Reading a nanobody interface, one round at a time

The target is an Immunity protein 30 domain-containing protein from Shewanella: MKLIEIVKGFPRQENVASFKQCIKGLTDEELLRLTIPLLDEIEGRARICLIKVLSTALKYESSFMVILDIGCRKKLVSEIGEWLKFLVPRIKLKEFVKLVNGYKEHDVEIVSIILYKLQFILDEEQLKKFE

The starting binder is a nanobody (VHH): EVQLQASGGGLVQAGGSLRLSCAASRSIYFLSQSGWYRQAPGKQRELVASINSDGITNYPDSVKGRFAISRDNAENTVYLQMNSLKPEDTAVYYCNTRDYYGRDFWGQGTQVTVSS

Modelled complex:
């Protein structure tokens, strides 16, 4: 499992550089297919580093939305703030509001966690869009 | 978990057209690939068309130029436009989606019958 061994060494600079070389030229679909399973196999600093790298390597808003949905559904209170910090700036806030509203009917716990953490990332005007 | 509902099959004369629809219970933005397969009696299920999240399509030679897969993100639906239908296109058609974990989800089949 070549990519998994590389990401297990995150955040070491040599591992990040190797990973970036391995993913060079991949489309967003290819990159997501290779890396989404890794988000479940690593944790802590290594996972956050992978999220940071993906936040700069992925191109399309829909790709960032996929990763955000995965992070939100993990319900990891201590970790989700980092996911939001790296990924929310890469999408239109309007689209993230729609994602969060989609959780309201089935998982109010996710919504509570997200809104709490967003207070540390967004300004007052931005936060009002979730009301 | 993705639930798929295929529709649009029926009886059509050779040379005719049909449009199959596959409605997904979850936004198709979250799926890496969608496709249509078919299975005629006594034959193995075969790929007819696929489309990935980048919009890249793939067709076997037997249908290339006659069939077109497309998606409508607003309707969460994947379509298969089938033109210039031939009796050998007669089969049960199945839609399929694959998530980014490699998990496949299948719709129930819809019968397409092409008479001469």
């Amino acid at each position: 499992m070549k990519l998994i061994e590389i990401v297990k060494g995150f955040p070491r600079q040599e591992n990040v550089a190797s990973f970036k070389q391995c993913i060079k030229g991949l489309t967003d679909e290819e990159l997501l297919r290779l890396t989404i399973p890794l988000l479940d196999e690593i944790e802590g600093r290594a996972r956050i580093c992978l999220i940071k790298v993906l936040s700069t390597a992925l191109k399309y808003e829909s790709s960032f939305m996929v990763i955000l949905d995965i992070g939100c559904r993990k319900k990891l209170v201590s970790e989700i703030g980092e996911w939001l910090k790296f990924l929310v700036p890469r999408i239109k806030l309007k689209e993230f509001v729609k994602l969060v509203n989609g959780y309201k009917e089935h998982d109010v716990e996710i919504v509570s966690i997200i809104l709490y953490k967003l207070q540390f990332i967004l300004d007052e005007e931005q936060l009002k869009k979730f009301e | 978990e993705v639930q798929l509902q295929a529709s649009g099959g029926g009886l059509v004369q050779a040379g005719g057209s049909l449009r199959l629809s596959c409605a997904a219970s979850r936004s198709i933005y979250f799926l890496s690939q969608s496709g249509w397969y078919r299975q005629a009696p006594g034959k193995q299920r075969e790929l007819v068309a696929s489309i990935n999240s980048d919009g890249i399509t793939n067709y076997p030679d037997s249908v290339k130029g006659r069939f077109a897969i497309s998606r409508d993100n607003a309707e969460n639906t994947v379509y298969l436009q089938m033109n210039s239908l031939k009796p050998e296109d007669t089969a049960v058609y199945y839609c399929n989606t694959r998530d980014y974990y490699g998990r496949d989800f299948w719709g129930q089949g819809t019968q397409v019958t092409v008479s001469s």

The site is mostly helical, with target residues L32, I36, V66 and L99 offering nonpolar surface among the charged E29, R33, D40, D69 and R73. Numbering runs sequentially along each chain rather than following an antibody scheme. All structures and binding effects here are computed, not measured. Every swap is in the binder, and each round is compared with the baseline, the best design so far.

Would F30→S + Q33→A + N52→T be expected to mature affinity? In CDR1, F30 rests on target V66 and D69, while Q33 has no lasting contact. CDR2's N52 touches target E29.

Yes, predicted affinity rises sharply, and this becomes the baseline. S30 keeps the old contacts, adds target I70 and hydrogen-bonds to D69 through both side chain and backbone. A33 and T52 make no lasting contact. The binder shifts, bringing its S27 and Y29 to target D69 and its R26 against R73, while giving up some contacts with T27, E29 and S62. A hydroxyl plausibly suits D69 better than a phenyl ring does, but the swaps share the credit.

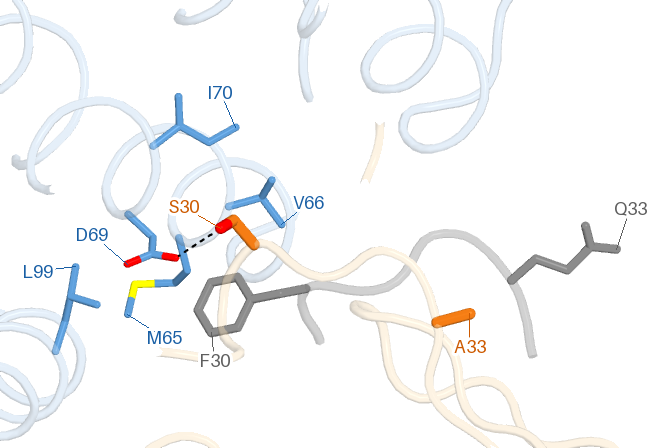
F30→S and Q33→A, with old side chains gray, new ones orange and target residues, including V66, D69 and I70, blue. In every panel, a dashed line is a polar contact in that particular model; the description keeps to bonds found in a majority of the models.

How would you characterise the effect of S30→N + D54→L + Y101→Q? S30 bonds to target D69, and CDR2's D54 sits near the like-charged target E29. CDR3's Y101 lies against target I36 and P37 and hydrogen-bonds to D40.

Very unfavourable: predicted binding suffers badly. The binder cannot be placed reliably, so the cause is uncertain, though two hydrogen-bonding residues change at once.

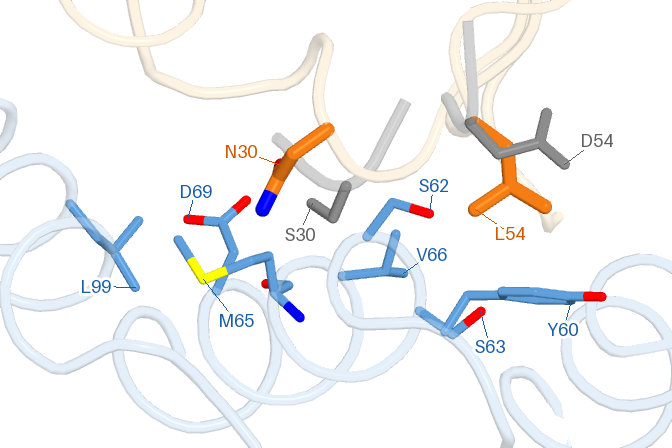
S30→N and D54→L, laid onto the earlier pose, near target S62, V66 and D69.

What would you expect Y29→F + S53→L + Y101→I to do to binding? CDR1's Y29 contacts target M65, D69 and L99, CDR2's S53 grazes target E29, S62 and V66, and Y101 spans target I36, P37 and D40.

Probably weaken it greatly. No dependable complex emerges. Isoleucine cannot hydrogen-bond to D40 as tyrosine does, but the other swaps may also contribute.

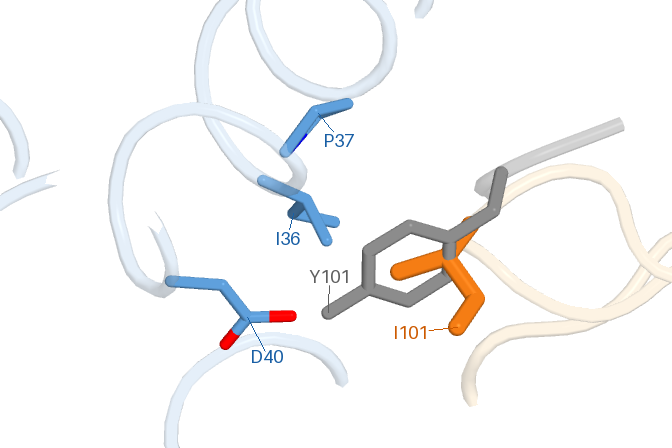
Y101→I, laid onto the earlier pose, beside target I36, P37 and D40.

Does S30→I + S53→T + D54→F impair binding? S30 bonds to target D69, while S53 and D54 sit at the fringe near target E29.

Yes, predicted binding is severely impaired, and the binder's placement becomes uncertain. Losing the S30 hydroxyl is one candidate cause among the three changes.

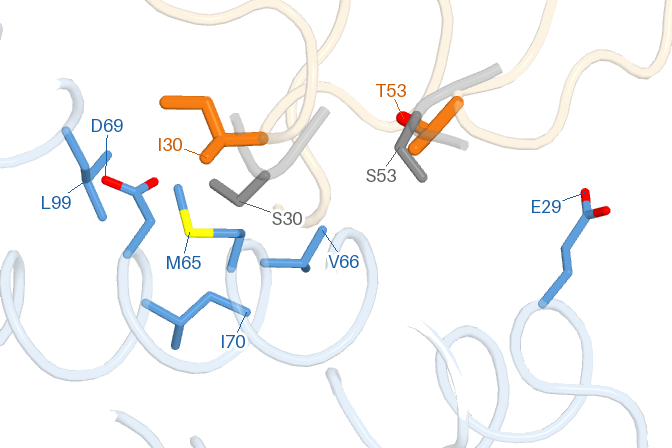
S30→I and S53→T with target E29, V66, D69 and I70.

Would S34→M count as affinity-maturing? S34, in CDR1, has no lasting contact with the target.

Yes, predicted affinity improves, and the swap joins the baseline. M34 makes no lasting contact either, so the interface does not explain the gain. Methionine may support the loop from within the nanobody.

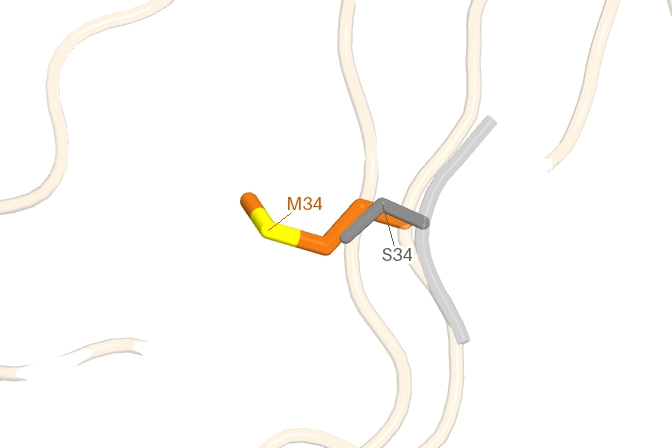
S34→M, with no target residue near enough to be drawn.

What is the effect of Y100→F on binding? CDR3's Y100 nestles among target E29, L32, R33, I36 and V66, and hydrogen-bonds to E29.

Unfavourable: modelled binding suffers. F100 keeps the nonpolar partners L32, I36 and V66 but loses E29 and R33. Only the hydroxyl is removed, so it appears to link the ring to the polar rim of this patch.

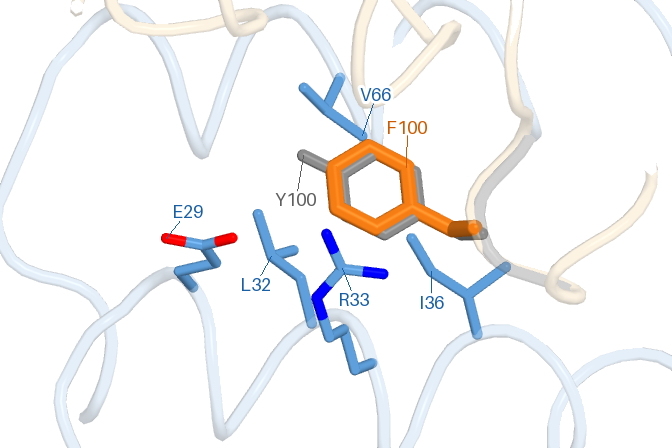
Y100→F among target E29, L32, R33, I36 and V66.

What, if anything, should S32→P + T52→S + I56→S do to binding strength? CDR1's S32 brushes target E29 and R33, while CDR2's T52 and I56 make no lasting contact.

Probably nothing much, and the baseline stays. P32 still brushes R33, S52 and S56 remain uninvolved, and binder Y100 loses its packing against target E29. These peripheral positions seem to tolerate this combination.

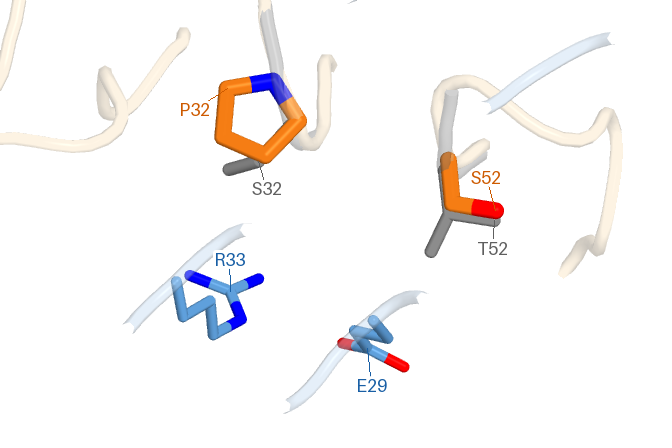
S32→P and T52→S with target E29 and R33.

Does S30→V impair binding? S30 sits against target V66, D69 and I70, hydrogen-bonding to D69.

Yes, heavily, by prediction, with no trustworthy binding arrangement left. Valine is branched and lacks a hydroxyl, so it probably fits poorly against D69. This agrees with serine outperforming the designs carrying phenylalanine, asparagine or isoleucine here, although those differ elsewhere too.

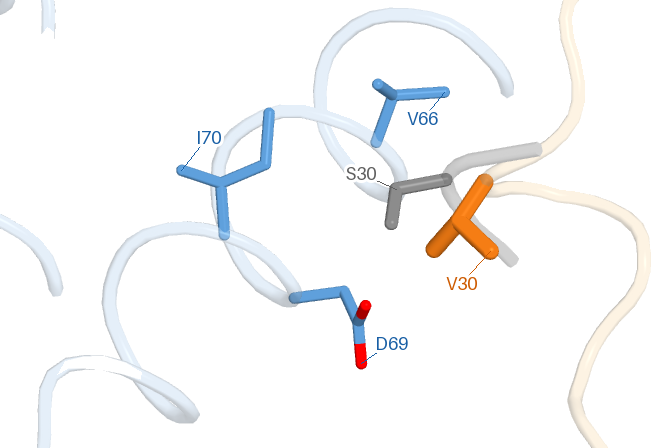
S30→V beside target V66, D69 and I70.

Would S32→D mature affinity? S32 only skims target E29 and R33.

No, predicted affinity erodes steeply, and the complex cannot be modelled with confidence. Aspartate probably brings a repelling charge close to E29, despite the nearby R33. Uncharged proline was tolerated here, which fits that reading.

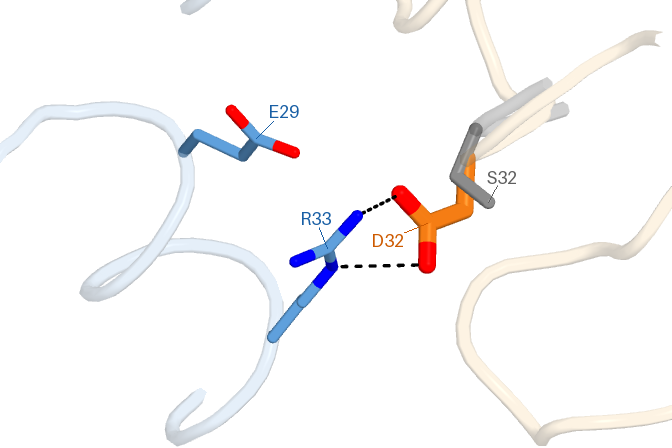
S32→D near target E29 and R33.

How would you describe the effect of Y100→L? The tyrosine covers target L32, I36 and V66 and reaches R33 and E29, bonding to the latter.

Strongly unfavourable: predicted binding suffers more than with phenylalanine, and no reliable placement is found. Leucine lacks both ring and hydroxyl, suggesting that nonpolar character alone is not enough.

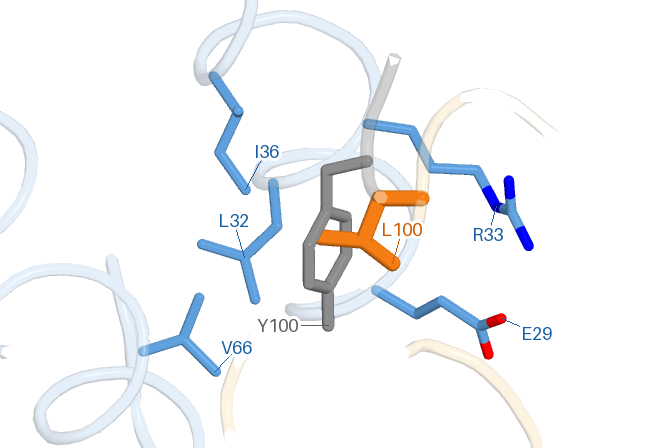
Y100→L with target E29, L32, R33, I36 and V66.

What do you expect from R26→D? CDR1's R26 forms a salt bridge with target D69 and lies against target R73, despite their like charges.

Probably much weaker binding. The binder's position is no longer well defined. Aspartate might seem a partner for R73, but it cannot keep the bridge and may repel D69.

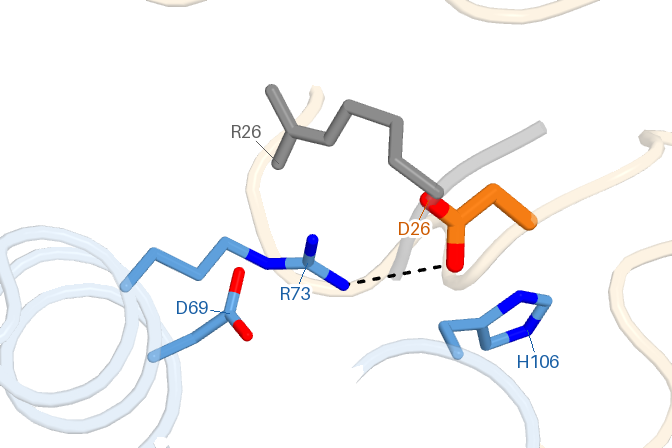
R26→D near target D69, R73 and H106.

Does R26→Q impair binding? Again the arginine starts out paired with target D69 and close to target R73.

Yes, the predicted loss is large. Q26 makes no bridge and only grazes R73, and binder S27 loses contact with target Y103. Since a neutral replacement also fares badly, the salt bridge appears to outweigh any repulsion from R73.

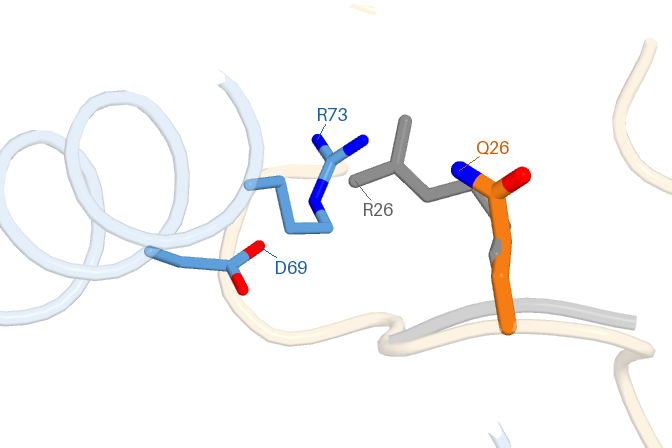
R26→Q beside target D69 and R73.

Is Y100→R an affinity-maturing change? Y100 bonds to target E29 and contacts target L32, R33, I36 and V66.

No, computed affinity falls sharply, with no convincing complex. Arginine could in principle pair with E29, but it probably covers the nonpolar patch poorly and brings a like charge toward R33.

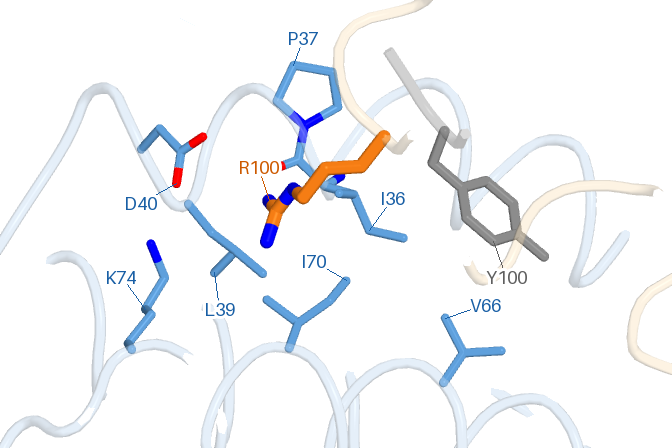
Y100→R, laid onto the earlier pose, near target I36, D40, V66 and I70.

How does S27→T + S53→G + Y100→W affect binding? CDR1's S27 hydrogen-bonds to target D69 and touches Y103. S53 grazes target E29, S62 and V66, and Y100 fills its patch, bonded to target E29.

Very unfavourably, in the prediction. W100 keeps tyrosine's neighbours but not its hydrogen bond. T27 trades its partners for target L99, and the G53 backbone bonds to target S62. Binder Y29 moves from target D69 to V66, while R26 loses its salt bridge and its contact with R73. The new contacts seemingly cannot make up for the weakened hold on D69, though no single swap can be blamed.

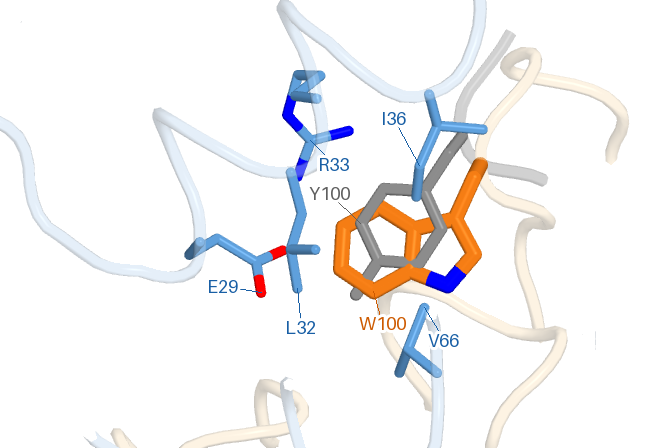
Y100→W among target E29, L32, R33, I36 and V66.

What would Y101→V do to the strength of binding? Y101 rests on target I36 and P37 and hydrogen-bonds to D40.

Probably weaken it greatly. V101 touches only P37, and neighbouring Y100 loses its bond and contact with target E29. The long tyrosine likely both reaches D40 and steadies CDR3, in keeping with the poor rounds that included glutamine or isoleucine here.

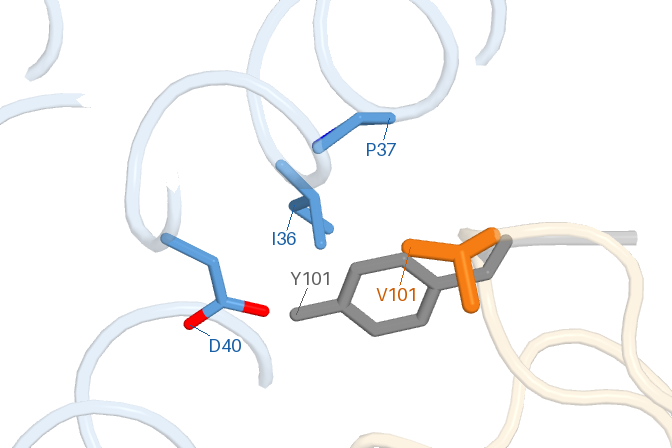
Y101→V beside target I36, P37 and D40.

The best design overall carries F30→S + Q33→A + S34→M + N52→T: EVQLQASGGGLVQAGGSLRLSCAASRSIYSLSAMGWYRQAPGKQRELVASITSDGITNYPDSVKGRFAISRDNAENTVYLQMNSLKPEDTAVYYCNTRDYYGRDFWGQGTQVTVSS

It is predicted to bind far better than the starting nanobody, although its modelled interface is only moderately certain.

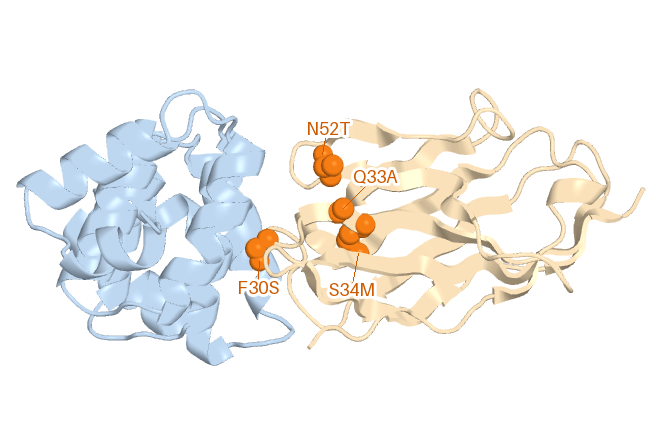
The final complex, with the target pale blue, the binder pale orange and side chains that differ from the start as orange spheres.

The predictions favor a binder that holds this target in two places. CDR1 surrounds target D69 with a positive charge at 26 and a small hydroxyl at 30, accompanied by S27 and Y29, which were never changed alone. CDR3 does best with tyrosines at 100 and 101, whose rings cover target L32, I36, P37 and V66 while their hydroxyls reach E29 and D40. Methionine is favored over serine at binder position 34, apparently indirectly, and positions 52 and 56 show some tolerance. The predictions argue against acidic side chains at binder positions 26 and 32, a neutral residue at 26, a branched nonpolar one at 30, and giving up the ring or hydroxyl of the CDR3 tyrosines.